User: The target is a galectin from Cytophagales.

Target sequence: MIPAPSIEILADLTRPEHQGQQYDLHGMLHFERISLDNNTLTLKFQDNSATNIVSLIFHQVTPTRFAFMNIMDEFTWTLDLLYRGRVEVNGKLIELSEDGRGYFYVDFLEGQTIEFWAAGMEVKVGT

Starting minibinder: SPRKHELLEISPGQDPDGRAQTVFVFRNLKTGEDETYYYSGSKITLDDINAAMDASDEDAREYLLQ

Predicted structure:
């Protein structure tokens, strides 16, 4: 598990690395589902053959904002942005962190958004 | 108040006419069975989801089910 406070505020979390391999969750893998289990939130991605399966697993999650609408009338969701929550104060970016948790933003091109606190993130490859 | 449903999954989907839907899977905590709901409305928020998790079986369908 990668602790949320250790994730840089400018990091692009749509291109995770696992065992030296980089995955493109925006352009190469398709979003399949959000899963929730005992405050664990999982974003699952795979290619058409399900040969490459990549999950982003967030631990100790507290949801703060969900919005599910499809402004493009498309039945696929394309991951656009996934980043650590931050604000700009006097030209300086300041991370959103609380009690060992970081804030996360997830935006899809089709208009869906989720926001949540999490203690950490894990990249899992395979089933 | 005790929670009656647990949200398990949210995913993209479509109805028979090819229109976009948001697919929700809830576990019914009384029966232990998983129930799938399809929503084709304009927007569902976290408040709507929380209300559905607290609702009776019939009311949860009114919040989300087509």
């Amino acid at each position: 598990m990668i602790p949320a406070p250790s994730i840089e505020i400018l990091a692009d979390l749509t291109r995770p690395e696992h065992q030296g391999q980089q995955y493109d969750l925006h352009g190469m893998l398709h979003f399949e589902r959000i899963s929730l289990d005992n405050n664990t939130l999982t974003l699952k991605f795979q290619d058409n053959s399900a040969t490459n399966i990549v999950s982003l697993i967030f631990h100790q999650v507290t949801p703060t904002r969900f919005a599910f609408m499809n402004i493009m009338d498309e039945f696929t969701w394309t991951l656009d942005l996934l980043y650590r929550g931050r604000v700009e104060v006097n030209g300086k970016l300041i991370e959103l962190s609380e009690d060992g948790r970081g804030y996360f933003y997830v935006d899809f091109l089709e208009g869906q958004t989720i926001e949540f606190w999490a203690a950490g993130m894990e990249v899992k490859v395979g089933t | 108040s005790p929670r009656k449903h647990e949200l398990l999954e949210i995913s993209p989907g479509q109805d028979p006419d090819g229109r976009a839907q948001t697919v929700f899977v809830f576990r019914n905590l009384k029966t232990g069975e998983d129930e799938t709901y399809y929503y084709s409305g304009s927007k569902i928020t976290l408040d709507d989801i929380n209300a559905a998790m607290d609702a009776s079986d019939e009311d949860a369908r009114e919040y989300l089910l087509q």

Model: All structures and binding effects discussed here are computed predictions, not measurements.

User: The binder's Leu7 rests on the target's Leu36, Pro12 on its Phe31, Thr76 and Trp77, and Gly18 grazes its Phe75. Is L7Y+P12Y+G18M predicted to bind tighter, looser or the same?

Model: Much looser. No reliable bound arrangement emerges, so new contacts are unknown. Three larger side chains may crowd the interface.

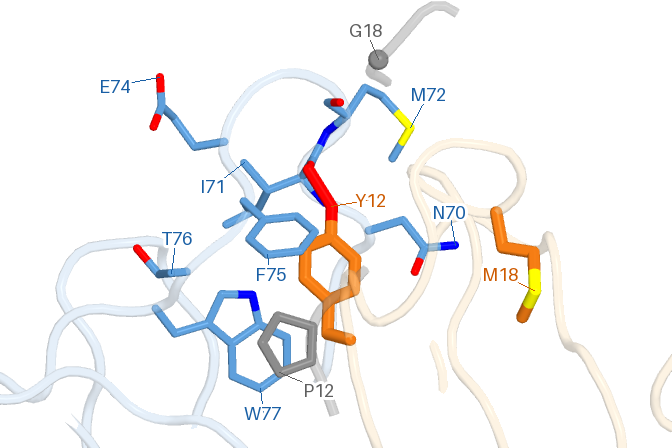
P12Y and G18M near the target's Phe75, Thr76 and Trp77, with old side chains gray, new ones orange and target residues blue. Dashes in these pictures mark polar contacts in a single prediction; a bond that most other predictions lack is treated as absent in the text.

User: Binder Thr45 brushes the target's Phe66, while Tyr39 and Ala52 make no lasting contact. Good or bad for predicted binding: Y39F+T45D+A52L?

Model: Good, and it becomes the parent. Phe39's backbone hydrogen-bonds to the target's Asn70, and binder Ile49 gains the target's Phe66. Asp45 and Leu52 add no contacts, but could share the credit by adjusting the fold.

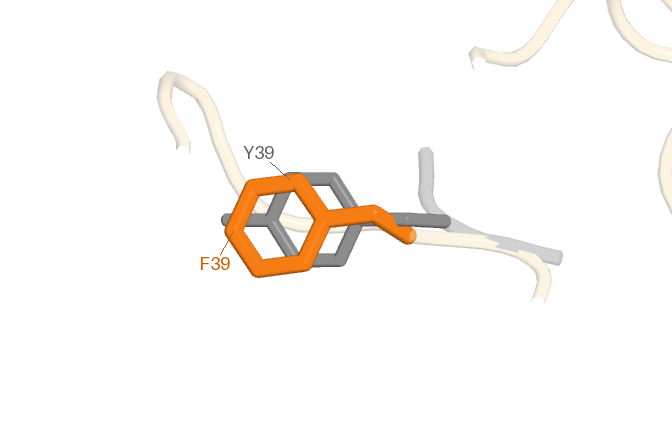
Y39F, with no target residue close enough to draw.

User: Binder Ser11 lies against the target's Arg33, and Ser42 skims its Phe68, Met69 and Asn70. Is S11A+S42P likely to strengthen binding?

Model: No, probably neutral, so the parent stays. Ala11 keeps Arg33, suggesting the hydroxyl is dispensable. Pro42 forms a backbone hydrogen bond with Asn70 and binder Ile10 reaches the target's Leu36, without net benefit.

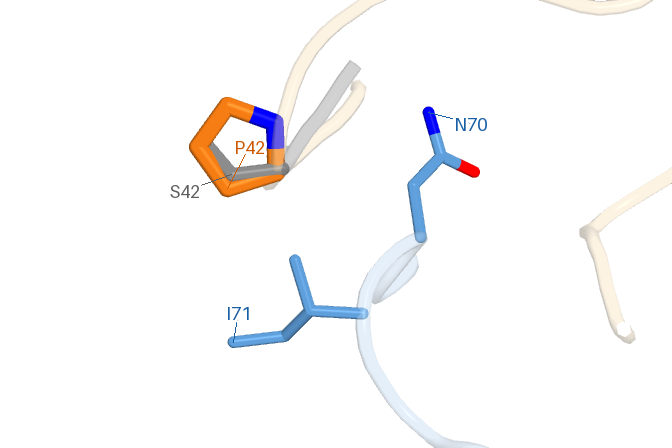
S42P beside the target's Asn70 and Ile71.

User: Binder Tyr38 has no stable target contact, and Ser42 skims the loop at Asn70. How does Y38H+S42P change predicted binding?

Model: It boosts binding, and both mutations carry forward. Pro42 again bonds to the target's Asn70, which binder Ala20 now touches, while Pro12 loses the target's Thr76. Proline may stiffen the binder's loop, but its earlier pairing was neutral, so His38 may help despite making no contact.

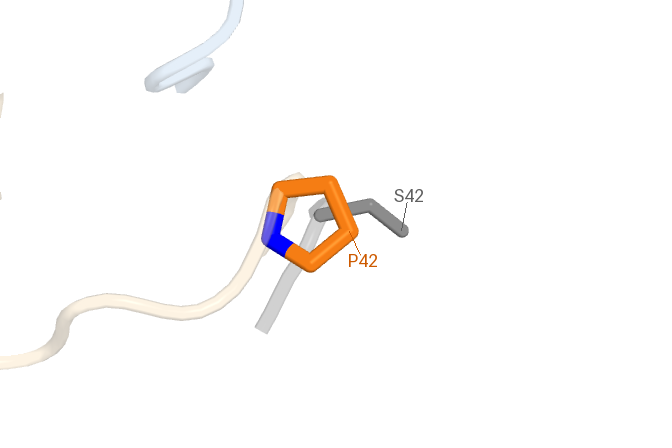
S42P, with no target residue drawn.

User: Binder Gln14 touches the target's Phe75. Leu46 covers its Pro63, Thr64 and Phe66, with a backbone bond to Phe66. What is the predicted verdict on Q14N+L46A?

Model: Much looser. Asn14 keeps Phe75. Ala46 holds Phe66 and meets the target's Arg65, but gives up Pro63 and Thr64. Lost hydrophobic coverage is a plausible cause, though Asn14 may contribute.

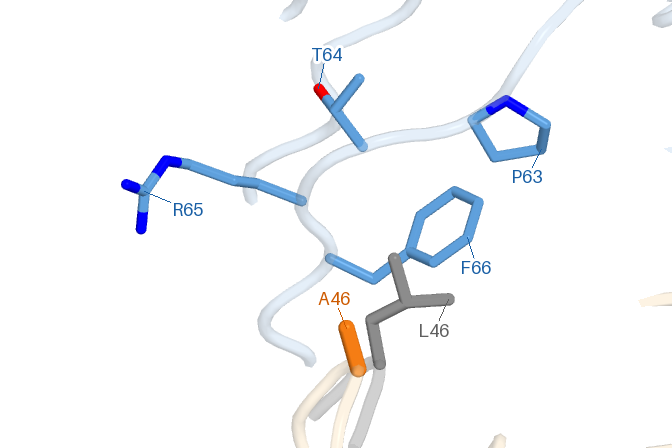
L46A by the target's Pro63, Thr64, Arg65 and Phe66.

User: Ser11 sits against the target's Arg33, and Gln14 against its Phe75. Is S11T+Q14N expected to be good or bad?

Model: Very bad, although both contacts persist and so explain little. Asn14 appears in two poor variants, making the shortened side chain a suspect, but threonine's branching could also matter.

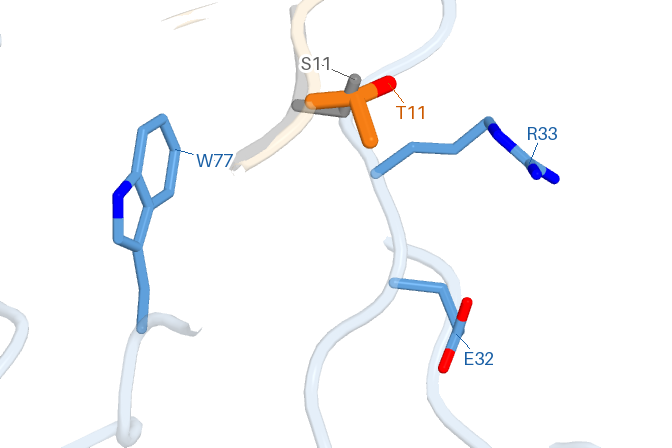
S11T near the target's Glu32, Arg33 and Trp77.

User: Binder Leu7 leans on the target's Leu36, and Ser40 grazes its Asn70. Is L7F+S40Q likely to strengthen binding?

Model: No, it probably weakens it greatly. Both contacts remain, but binder Ile10 trades the target's Phe66 for Trp77, Thr22 loses its Phe68, and Ala20 its Asn70. The added bulk may shift how the binder sits.

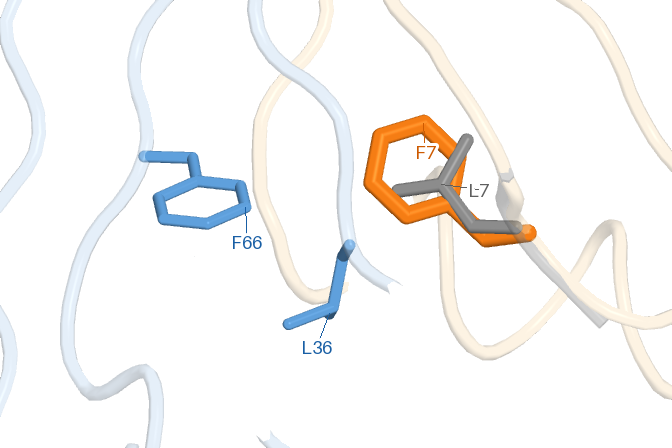
L7F beside the target's Leu36 and Phe66.

User: Binder Gln21 brushes the target's Asn70, to which Gly41 makes a backbone hydrogen bond. What does Q21Y+G41A do to predicted binding?

Model: It erodes it severely. Those contacts survive, but binder Thr22 and Ile44 stop packing against the target's Phe68. The loop may need a backbone shape that glycine adopts most easily, though Tyr21 could be responsible.

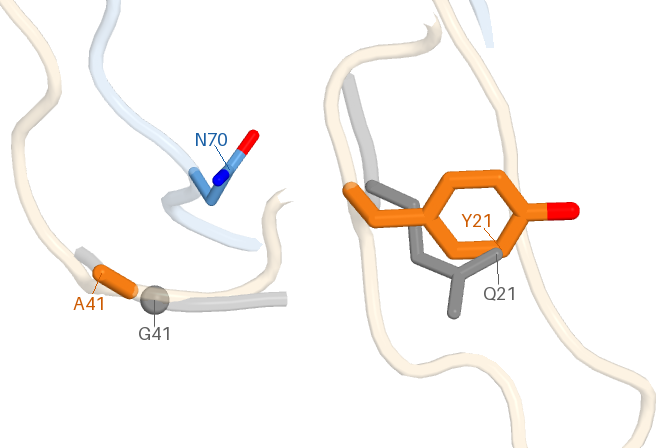
G41A and Q21Y near the target's Asn70.

User: Pro12 nestles against the target's Phe31 and Trp77, and Gly41 bonds to its Asn70. Is P12I+G41T predicted tighter, looser or the same?

Model: Far looser. Ile12 leaves Phe31 and lies on the target's Phe75, Thr76 and Trp77. Thr41 keeps its bond, but binder Thr22 and Ile44 again lose the target's Phe68. That recurring loss suggests a side chain at 41 distorts the fit.

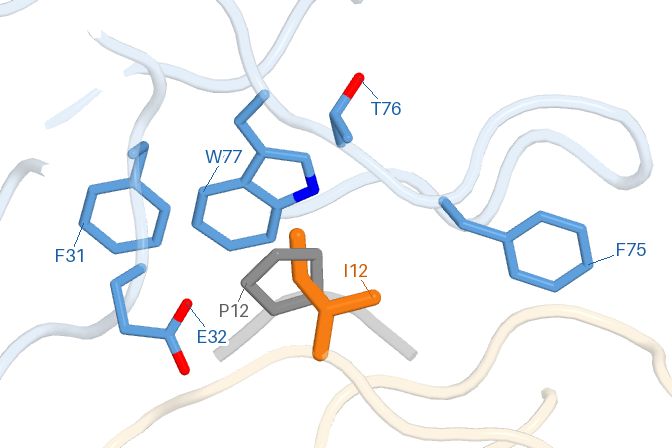
P12I among the target's Phe31, Phe75, Thr76 and Trp77.

User: Binder Gln21 grazes the target's Asn70, Phe39's backbone bonds to it, and Lys43 lies on the target's Met69. Good or bad in the predictions: Q21Y+F39V+K43D?

Model: Very bad. Asp43 touches the target's Phe68 and Met69, but binder positions 39, 41 and 42 all lose their hydrogen bonds to Asn70. Smaller Val39 may support the loop poorly, though either other mutation could disturb it.

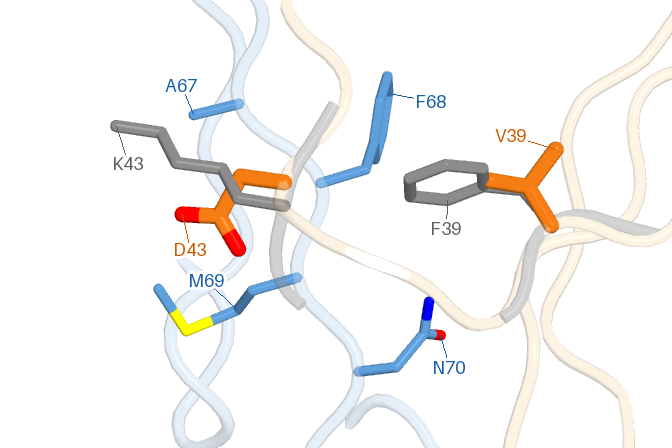
K43D and F39V near the target's Phe68, Met69 and Asn70.

User: Ala60, in the binder's second helix, and Leu65, near its end, have no lasting target contact. Is A60L+L65N likely to strengthen binding?

Model: Yes, likely, and this is the new parent. Neither new residue engages the target, so contacts offer no explanation. An effect on the binder's own fold is possible.

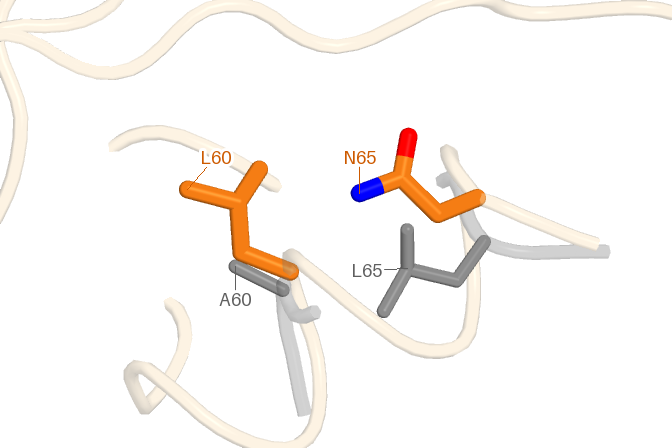
A60L and L65N, with no target residue close enough to draw.

User: Binder Ser40 skims the target's Asn70, while Ile44 packs against its Phe68 and pairs with that backbone. How does S40L+I44Y alter predicted binding?

Model: It erodes it sharply. Leu40 still only skims Asn70. Tyr44 holds Phe68, but binder Thr22 and Ile49 lose it, as though the large ring displaces its neighbours.

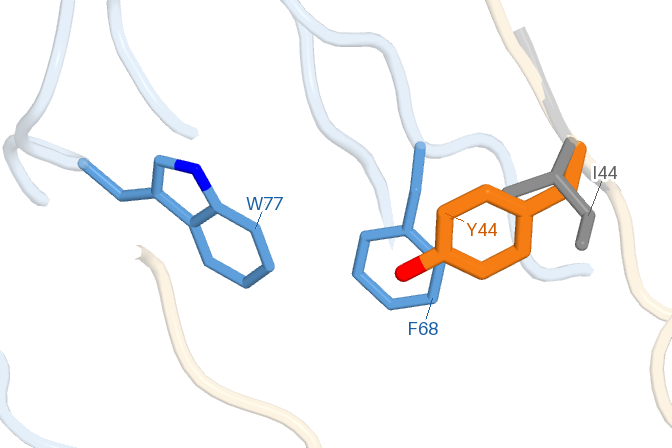
I44Y beside the target's Phe68 and Trp77.

User: Binder Thr22 touches the target's Phe68 and Trp77 and hydrogen-bonds to its Asn70. Ile49 touches its Phe66 and Phe68. What is the predicted verdict on T22V+I49L?

Model: About the same, and the parent stays. Val22 keeps both rings without the hydrogen bonds, and Leu49 keeps only Phe68. Similarly sized hydrophobic groups seem adequate here.

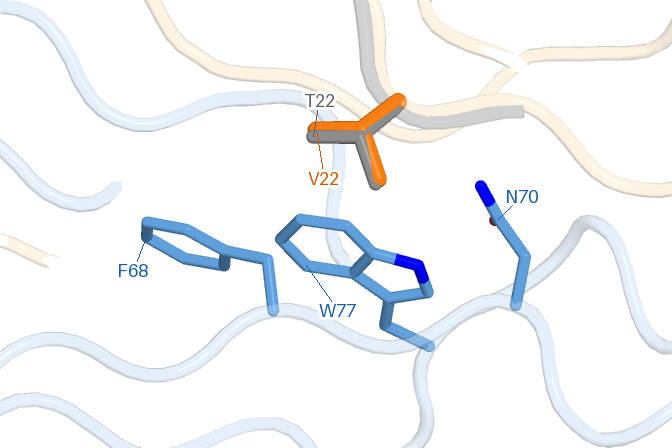
T22V near the target's Phe68, Asn70 and Trp77.

User: Binder Glu9 forms a salt bridge with the target's Arg33, Phe39 bonds to its Asn70, and Ile44 grips its Phe68. Is E9K+F39Y+I44D expected to be good or bad?

Model: Very bad, and the binder shifts. Lys9 puts like charge against Arg33, Tyr39 loses Asn70, and Asp44 abandons Phe68, merely grazing the target's Met69. Repulsion and lost hydrophobic packing probably both contribute.

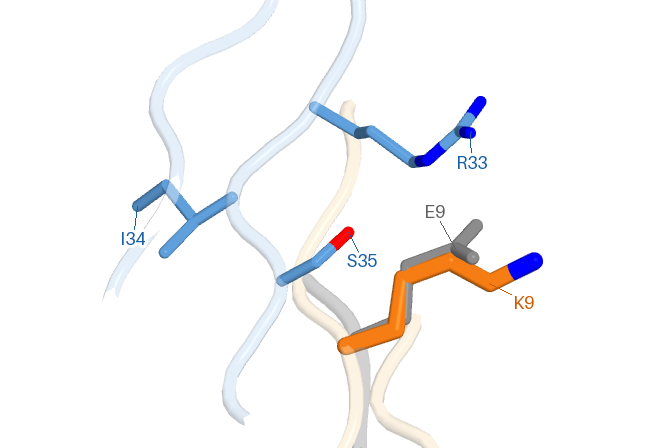
E9K by the target's Arg33, Ile34 and Ser35.

User: Gln14 touches the target's Phe75, and Pro42 pairs with its Asn70 backbone. Is Q14E+P42I likely to strengthen binding?

Model: No, probably neutral, so neither is kept. Both contacts persist. Glutamate preserves glutamine's length, which may matter more than charge, and the backbone bond at 42 does not require proline.

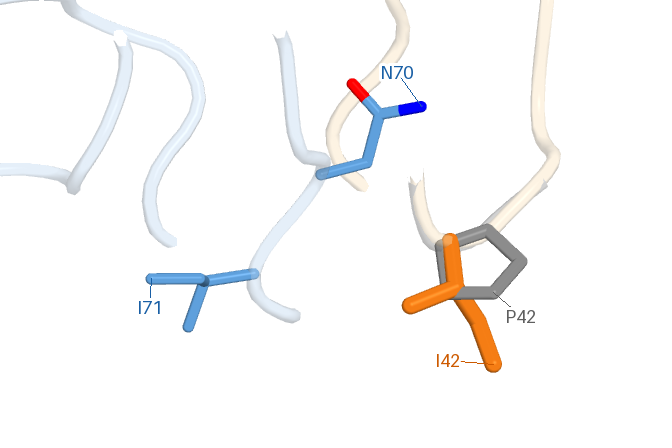
P42I beside the target's Asn70 and Ile71.

User: Ser11 meets the target's Arg33, and Pro12 its Phe31 and Trp77. What is the predicted effect of S11F+P12Y?

Model: It erodes binding badly. Phe11 touches Arg33, but binder Glu9 no longer packs there. Tyr12 leaves both rings for the target's Glu74 and Phe75, hydrogen-bonding to the Glu74 backbone. That seems a poor exchange for proline's compact fit.

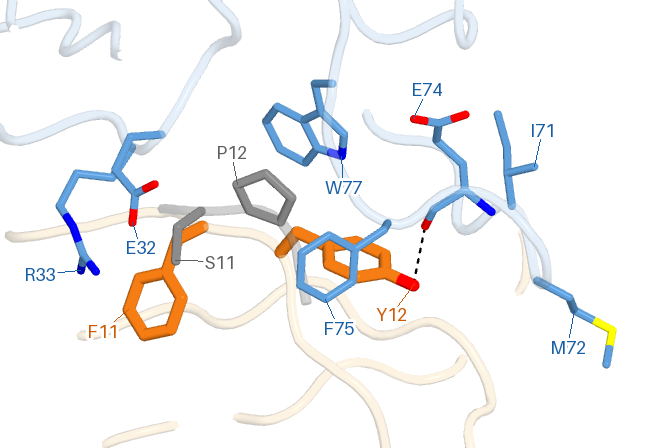
P12Y and S11F near the target's Arg33, Glu74, Phe75 and Trp77.

User: Binder Leu7 rests on the target's Leu36, Pro12 on its Phe31 and Trp77, and Gly18 brushes its Asp73. Is L7E+P12A+G18A predicted tighter, looser or the same?

Model: Much looser, with no dependable placement on the target. Charge beside Leu36 and the loss of proline's ring are plausible causes, but Ala18 cannot be excluded.

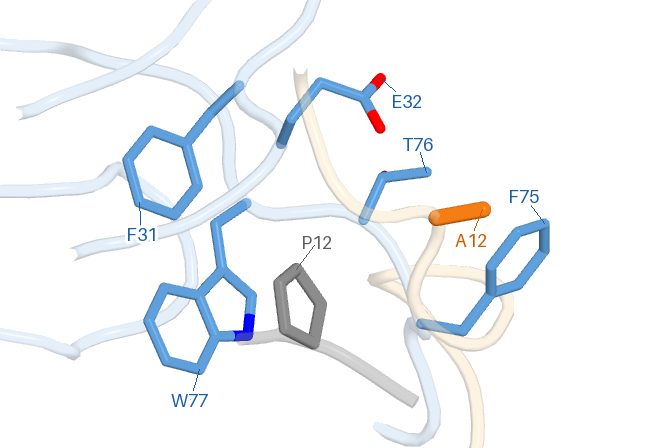
P12A laid onto the parent's pose, near the target's Phe31, Thr76 and Trp77.

User: Ser11 lies against the target's Arg33, and Gln21 grazes its Asn70. Good or bad for predicted binding: S11A+Q21E?

Model: Neither, and the parent stays. Contacts are unchanged, probably because Ala11 remains small and Glu21 resembles glutamine in shape.

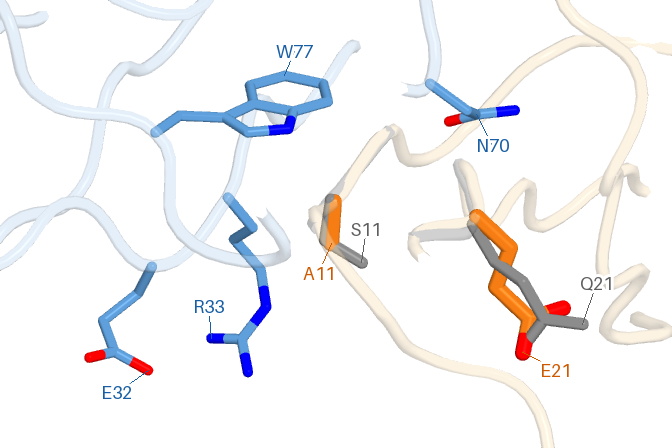
S11A and Q21E near the target's Arg33, Asn70 and Trp77.

User: Which design comes out best overall?

Model: The one carrying Y38H+Y39F+S42P+T45D+A52L+A60L+L65N. It is predicted to bind far better than the start, with a confidently modelled interface.

Final sequence: SPRKHELLEISPGQDPDGRAQTVFVFRNLKTGEDETYHFSGPKIDLDDINALMDASDEDLREYLNQ

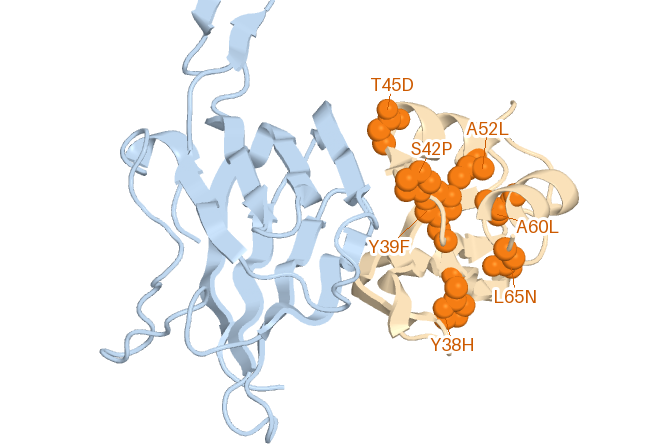
The final complex, target pale blue and binder pale orange, with side chains that differ from the start as orange spheres.

User: What does this target want from a binder?

Model: The predictions favor backbone pairing along two target strands: binder Leu8 and Ile10 with Leu36 and Ile34, and binder Ile44 and Leu46 with Phe68 and Phe66. Medium aliphatic side chains at binder positions 7, 10, 44, 46 and 49 cover this hydrophobic surface, with threonine or valine at 22.

They also favor Glu9 opposite the target's Arg33, serine or alanine at 11, Pro12 against the target's Phe31 and Trp77, and glutamine or glutamate at 14. Binder Phe39, Gly41 and position 42 hold the target's Asn70 through their backbones.

Mutations were tested in combination, so individual blame is uncertain. Still, the predictions argue against aromatic or acidic residues at 7 and 44, positive charge at 9, shortening 14 or 46, enlarging 40, tyrosine at 21, and replacing Pro12 or Gly41.